# Designing a minibinder for a plant AP complex sigma subunit

The target is the AP complex subunit sigma from Viridiplantae.

Target sequence: MIKCFIVVNNTGVPRLTKFYEHCTPERQQELVRNVFEALHSRADGLCNFVEDAKRFGKGVKLIYRHFATLYFAALVDENESELGILDLIHVFVETLDSCFENVCELDLVFNSGKAYAVLDEIIMAGAVIETSSQAVLRRVDEIARAERFGVGIAHAK

Starting binder: DSPFARAARRILRKYGIEEGLGPQHISAMANMVAAAVEKGEEEKADMMLRKVHKYSVQAGMSKEVASEMVAEIRPAVEDYLAELRRRRRAQ

Predicted starting complex, target first:
Amino acid sequence: MIKCFIVVNNTGVPRLTKFYEHCTPERQQELVRNVFEALHSRADGLCNFVEDAKRFGKGVKLIYRHFATLYFAALVDENESELGILDLIHVFVETLDSCFENVCELDLVFNSGKAYAVLDEIIMAGAVIETSSQAVLRRVDEIARAERFGVGIAHAK
Amino acid sequence: DSPFARAARRILRKYGIEEGLGPQHISAMANMVAAAVEKGEEEKADMMLRKVHKYSVQAGMSKEVASEMVAEIRPAVEDYLAELRRRRRAQ
Repeated sequence: MIKCFIVVNNTGVPRLTKFYEHCTPERQQELVRNVFEALHSRADGLCNFVEDAKRFGKGVKLIYRHFATLYFAALVDENESELGILDLIHVFVETLDSCFENVCELDLVFNSGKAYAVLDEIIMAGAVIETSSQAVLRRVDEIARAERFGVGIAHAK
Repeated sequence: DSPFARAARRILRKYGIEEGLGPQHISAMANMVAAAVEKGEEEKADMMLRKVHKYSVQAGMSKEVASEMVAEIRPAVEDYLAELRRRRRAQ
């Protein structure tokens, strides 16, 4: 199970947070801080996999990529493959890059709704539901079109 | 903090606070331009400056003020990139 997906910048500010299990706002803020503290001092050549029972609890893995000014991180249980989650992060970043020319932190700040829509087409209830960036992009575009044209029709029913 | 990151943040605050840019906008703009510039990525730095202009206008800044703001940042970008190229050749 994917427990949460967190995007933080190089100074620890969250840009996207999604929690797939119940988590108080205080615990959410704690997890964001712990993710940043675990990641910001790591050299670029280290493996993208962290275990830290004190920060995240026993049996929890932190899997991440550092891209430009952003850390893309997932906290997962033992049932998730490290390589599978790295692929998921790659699909997310690749899809964002297709949505935004040369994706950057500002794109997430000004377009967080679209970033969440992309994530929701990849992960549902802590499970991976799509692994193709092209399929994700198609789904996001279909939803955006339906929202523009379907709002009045939906209420007419 | 690098001298560039401080200069960029100062300029962004100068133009942005009364023109629709909040602290999180200014921080994100400074960080992304500085990251590209400090790694010597000229083309990426240019793209980031275009995004600074675009999103400043979207936040409520006039196109004229946004152009003035970016024009004030650009010499610092060019100076830093030139200094990085000089240091790399000397090493």

All structures here are computed, and each change in binding reflects how a structure prediction model rates that variant's interface, with nothing measured.

## Position 55 and its partners across the interface

The first mutant, Y55G+S56T, is predicted to impair binding severely. In the starting design, Tyr55 on the binder's third helix lies against the target's Leu106, Asp107 and Phe110 and hydrogen-bonds to Asp107 and Asn111, while neighboring Ser56 has no consistent partner. With both changed, the model cannot place the binder reliably.

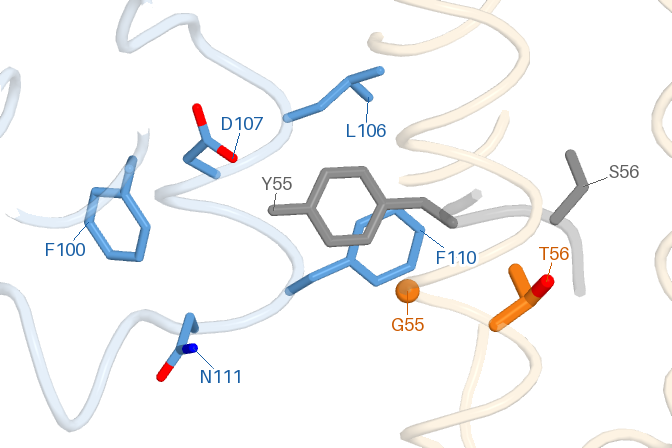
Y55G+S56T beside target Leu106, Asp107, Phe110 and Asn111, with old side chains in gray, new ones in orange and target residues in blue. Here and below, any dashes link polar atoms that lie close in one sampled model; a bond that most other predictions lack is treated as absent in the text.

With Y55G alone, predicted affinity also decreases sharply. Again no dependable complex emerges, so removing the tyrosine is enough to undo this interface. Glycine offers neither a ring to cover nonpolar surface nor a hydroxyl to bond with.

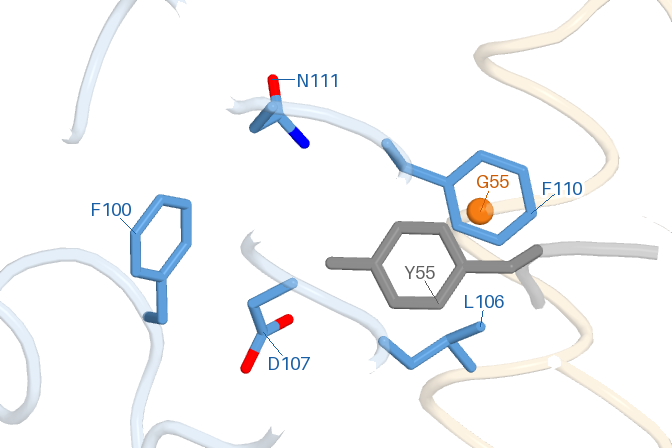
Y55G near target Leu106, Asp107 and Phe110.

A28H+Y55M is computed to be highly unfavorable. Ala28, on the binder's second helix, sits against target Glu105 and Leu106, where histidine may be too bulky, and methionine cannot reproduce the tyrosine's hydrogen bonds. The docking is uncertain, and either substitution could be responsible.

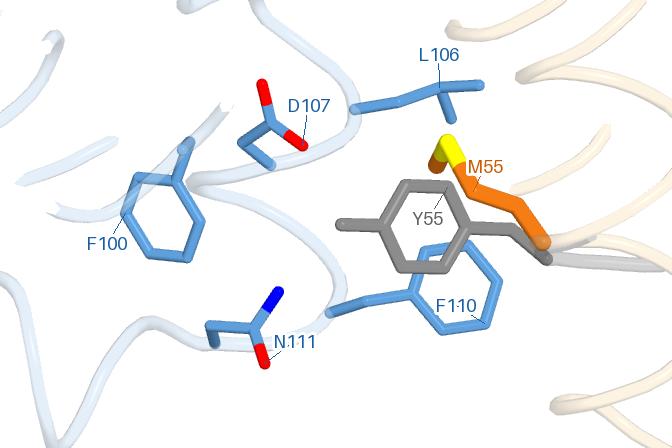
Y55M overlaid on the earlier design's pose, near target Leu106, Asp107 and Phe110.

Y55L+A59L underperforms badly in silico. Both binder positions originally touch the target's Phe110, and leucines might seem good company for an aromatic ring. Yet the model finds no convincing arrangement, perhaps because the polar contacts are gone or because Leu59 needs more room than alanine.

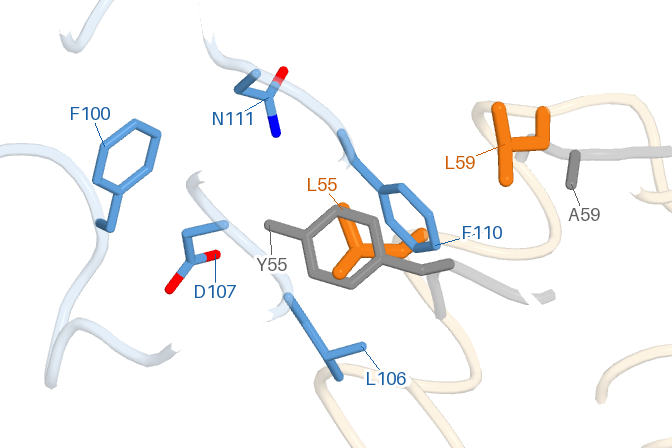
Y55L+A59L around target Leu106, Phe110 and Asn111.

By the model, M47K+Y55F is much less likely to bind. The binder's Phe55 still meets Leu106 and Phe110, but without a hydroxyl it loses the bonds to Asp107 and Asn111. Binder Lys47 only grazes Asn102, where methionine rested on Glu101, and binder Lys51 stops packing against Asp107. The hydroxyl probably matters in this setting, though the second substitution clouds the comparison.

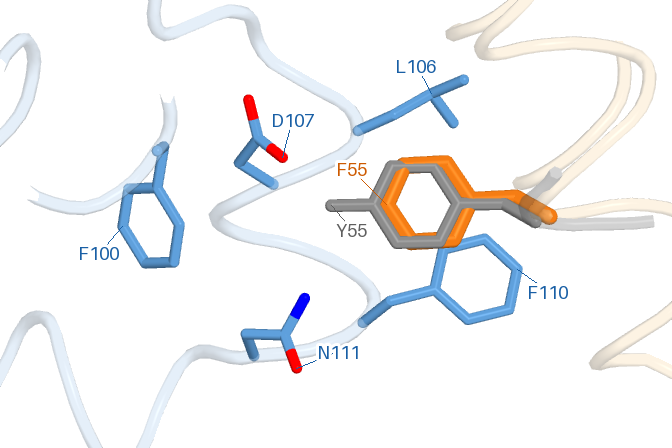
Y55F facing target Leu106, Asp107, Phe110 and Asn111.

## Around the target's Leu106 and Asp107

Predicted affinity decreases steeply for M29Y+M47E. The binder's Met29 originally contacts Leu106, and its Met47 contacts Glu101. A rigid ring may fit the first site poorly and a negative charge may be repelled at the second, but with no reliable structure both are guesses.

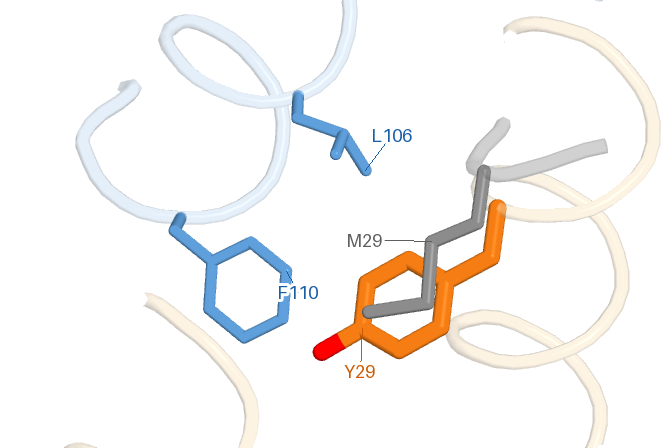
M29Y near target Leu106 and Phe110.

A28D+Y55H is predicted to impair binding heavily. It puts an acid next to the target's Glu105 and swaps the binder's tyrosine for a shorter ring that may not reach the same partners. The model settles on no clear binding mode.

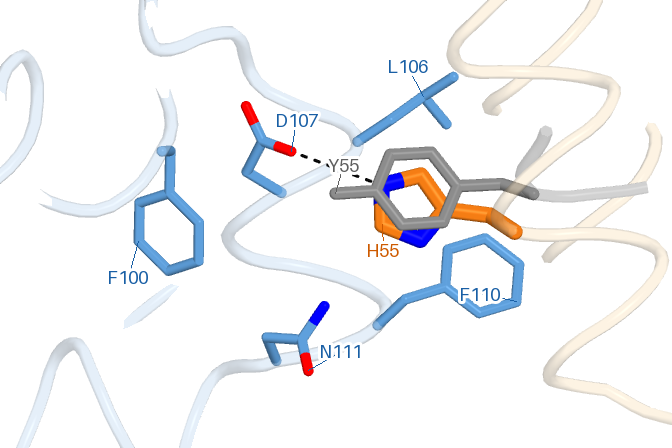
Y55H beside target Leu106, Asp107 and Asn111.

The single substitution K51N is computed to be very unfavorable. The binder's Lys51 forms a salt bridge with Asp107, lies along Cys104 and donates hydrogen bonds to the backbone of Glu101 and Asn102. Asparagine is shorter and neutral, and the complex becomes uncertain, suggesting that lysine's reach and charge anchor it.

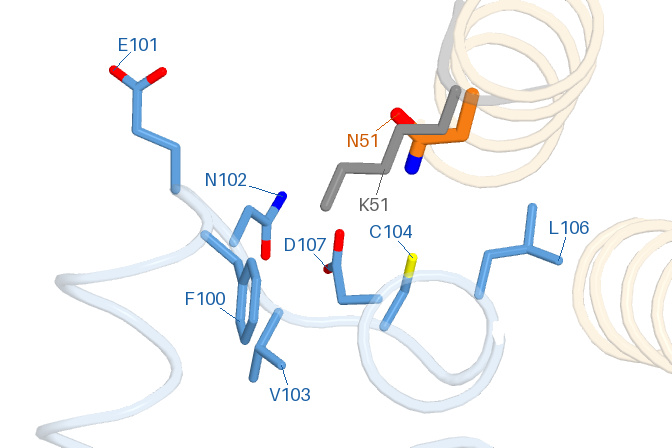
K51N among target Glu101, Asn102, Cys104 and Asp107.

M32S outperforms the starting design in silico and becomes the current lead. The binder's Met32 touched Cys104 and Leu106, whereas serine keeps only Leu106. Meanwhile, binder Met29 picks up Phe110 and Ala59 lets go of it. The smaller side chain may let the helices settle differently, but the contacts offer no clear explanation.

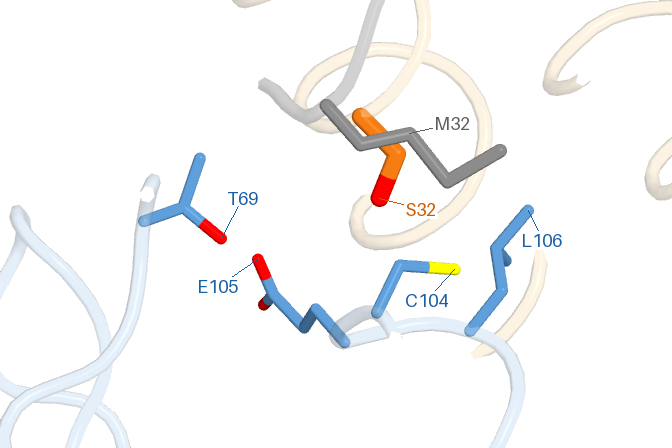
M32S next to target Cys104, Glu105 and Leu106.

## The Phe110 patch and the Asp107 salt bridge

On the Ser32 background, H25I+Y55G increases predicted affinity, and both substitutions are carried forward. The binder's Ile25 takes over histidine's contact with Phe110, while Gly55 only brushes that ring and gives up the tyrosine's hydrogen bonds. Other binder residues shift: Gln24 gains Val109, Met47 moves from Glu101 to Asn102, Met48 moves from Cys104 to Leu106, and Met29 leaves Phe110.

This is the same Y55G that undid the starting design. A more hydrophobic residue at 25 may support a slightly different fit that no longer needs tyrosine, although H25I is not tested alone.

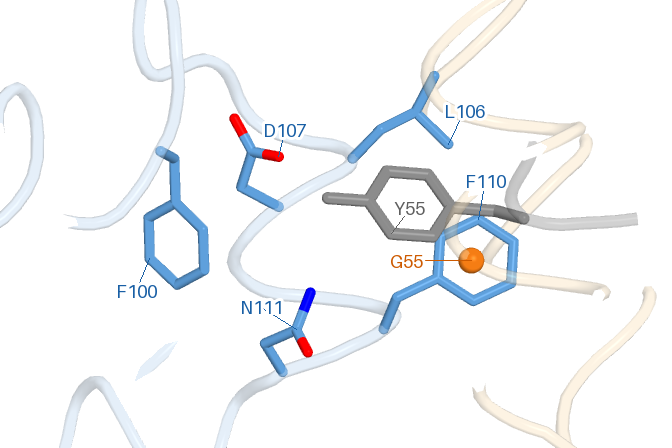
Y55G with target Leu106, Asp107, Phe110 and Asn111.

R50Y+K51L is far less likely to bind than the current lead, by the model, which finds no trustworthy placement. The binder's Arg50 has no steady partner, so suspicion falls on position 51. Leucine can supply neither the salt bridge to Asp107 nor the hydrogen bond to the Glu101 backbone.

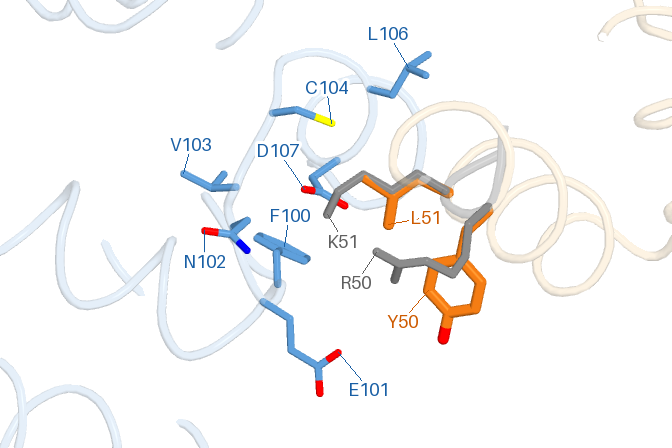
R50Y+K51L near target Glu101, Cys104 and Asp107.

## Beside the target's Cys104 and Glu105

S32R+S56R underperforms by a wide margin in silico. In the current lead, binder Ser32 just skims Thr69 and Ser56 just skims Phe110. Two long, charged side chains may be hard to accommodate so close to the target, and the resulting complex is poorly defined.

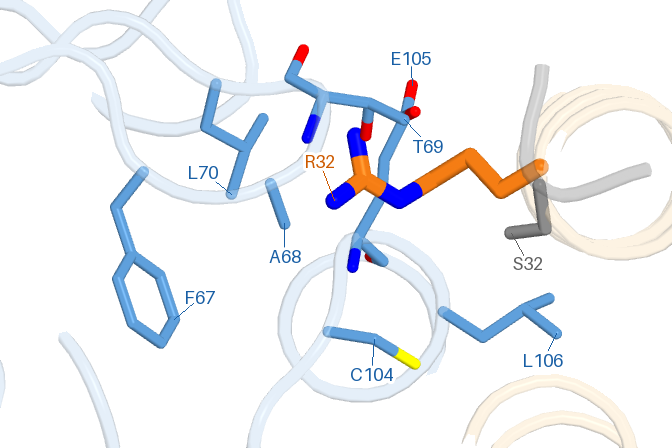
S32R overlaid on the earlier design's pose, near target Thr69, Cys104 and Leu106.

With A28L, predicted affinity decreases substantially. Leucine keeps alanine's contacts with Glu105 and Leu106 and adds Val109, and binder Lys51 gains a bond to the Asn102 backbone. However, the binder's Asn31 loses its hydrogen bond to Glu105, and its Met48 and Val52 both come off Leu106. The larger residue seems to act as a wedge, gaining contact locally while disturbing its neighbors.

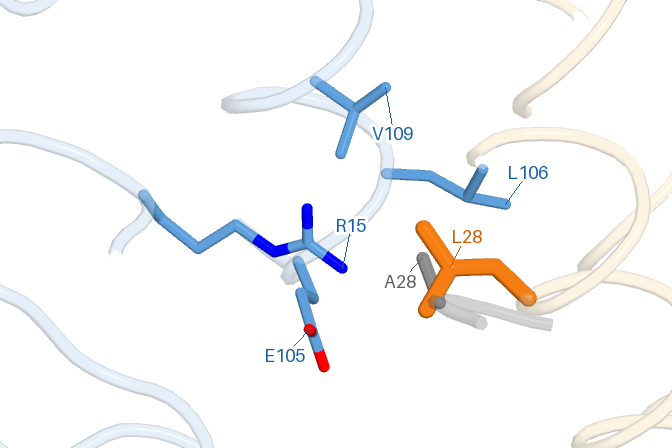
A28L against target Glu105, Leu106 and Val109.

A28E+K51Q is computed to be strongly unfavorable, with no credible docking. Glutamate brings bulk and a like charge toward the target's Glu105, while glutamine removes the positive charge that pairs with Asp107. Both fit earlier results at these positions, but their effects cannot be separated.

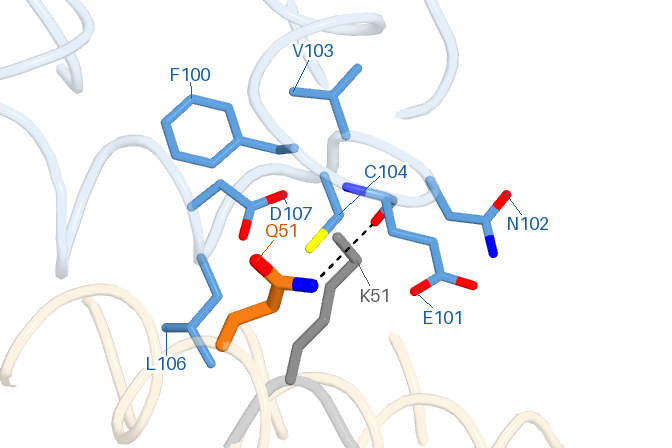
K51Q facing target Glu101, Cys104 and Asp107.

M48R+S56E is predicted to impair binding greatly. The binder's Arg48 trades methionine's Leu106 contact for Cys104 and a hydrogen bond to Asn102, and Glu56 presses on Phe110. Binder Ala28 and Ser32 gain contacts too, but Gln24 loses Val109 and Lys51 loses Cys104. The new contacts may fail to repay the cost of placing charges beside nonpolar surface.

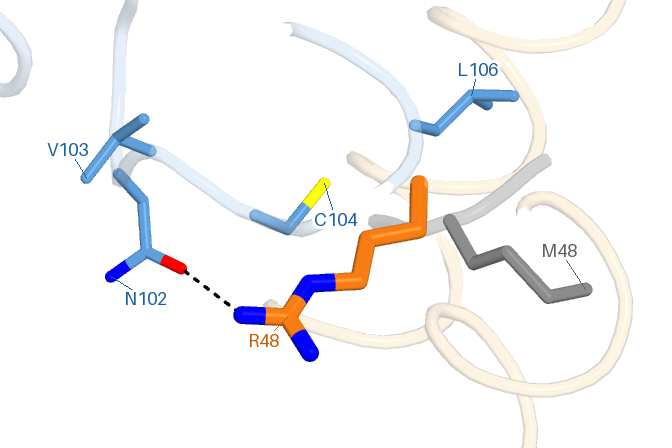
M48R near target Asn102, Cys104 and Leu106.

## The rim at Glu105, Arg15 and Asn111

N31S+S32M is computed to be favorable, making it the current lead. The binder's Ser31 preserves asparagine's hydrogen bond to Glu105 while dropping its contact with Thr69, and the restored Met32 spreads across Cys104, Glu105 and Leu106. Binder Gln24 adds a backbone hydrogen bond to Arg15, and Met48 leaves Leu106. Since removing Met32 helped earlier, its value appears to depend on its surroundings, possibly including the smaller neighbor at 31.

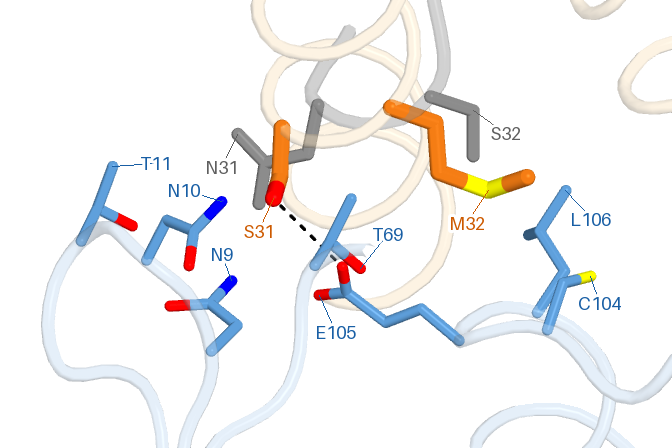
N31S+S32M alongside target Thr69, Cys104, Glu105 and Leu106.

The model makes S31Q+V52W much less likely to bind. Glutamine may be too long to repeat serine's bond to Glu105, and tryptophan is far larger than the binder's Val52, which rests on Leu106. Crowding is plausible, but there is no dependable structure to confirm it.

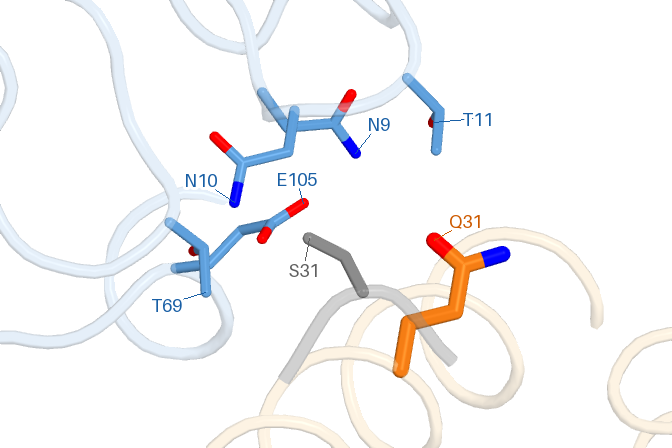
S31Q overlaid on the earlier design's pose, near target Thr69 and Glu105.

Q24Y+Q58H underperforms the current lead in silico. The binder's Tyr24 retains the Val109 contact but loses the backbone bond to Arg15. His58 only lightly touches Phe110 and Asn111, where glutamine hydrogen-bonded to Asn111. Losing a polar link at each site probably explains the decline.

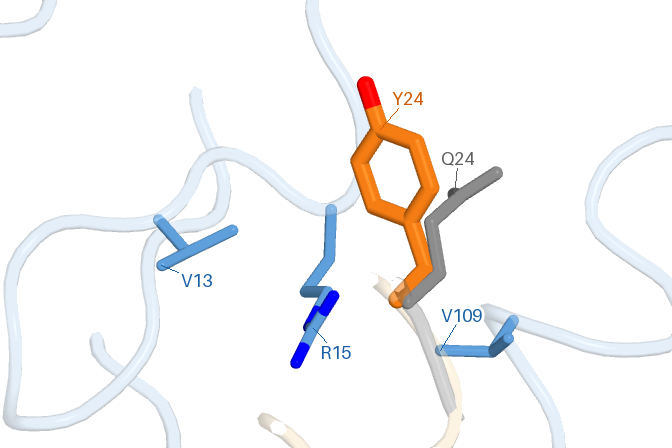
Q24Y near target Val13, Arg15 and Val109.

## What this target asks of a binder

The best design carries H25I+N31S+Y55G, with position 32 back at methionine. It has a confidently modeled interface and is predicted to bind far better than the starting design.

Final binder: DSPFARAARRILRKYGIEEGLGPQIISAMASMVAAAVEKGEEEKADMMLRKVHKGSVQAGMSKEVASEMVAEIRPAVEDYLAELRRRRRAQ

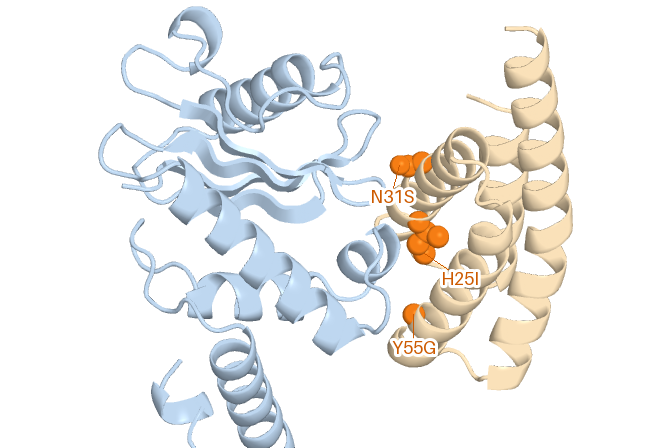
The final complex, with the target in pale blue, the binder in pale orange and side chains that differ from the start as orange spheres.

The predictions favor a long, positive side chain at binder position 51. In the final design, Lys51 pairs with Asp107 and bonds to the backbone of Phe100 and Glu101, and every mutant that replaces it fares much worse.

They also favor a snug, nonpolar cover for the target's Cys104, Leu106 and Phe110. Binder Ala28, Met32 and Val52 surround Leu106, Met47 touches Cys104, and Ile25 covers Phe110. Position 28 does best kept small, while the preference for serine or methionine at 32 depends on context. So does position 55: the starting design needs tyrosine, and glycine succeeds only in designs that also have Ile25.

At the rim, the model favors polar binder residues, with Ser31 bonding to Glu105, Gln58 to Asn111, and Ser27 and the Gln24 backbone to Arg15. The predictions argue against extra bulk around Leu106 and, more tentatively because those substitutions come in pairs, against acids facing Glu101 or Glu105 and new charges beside the nonpolar patch.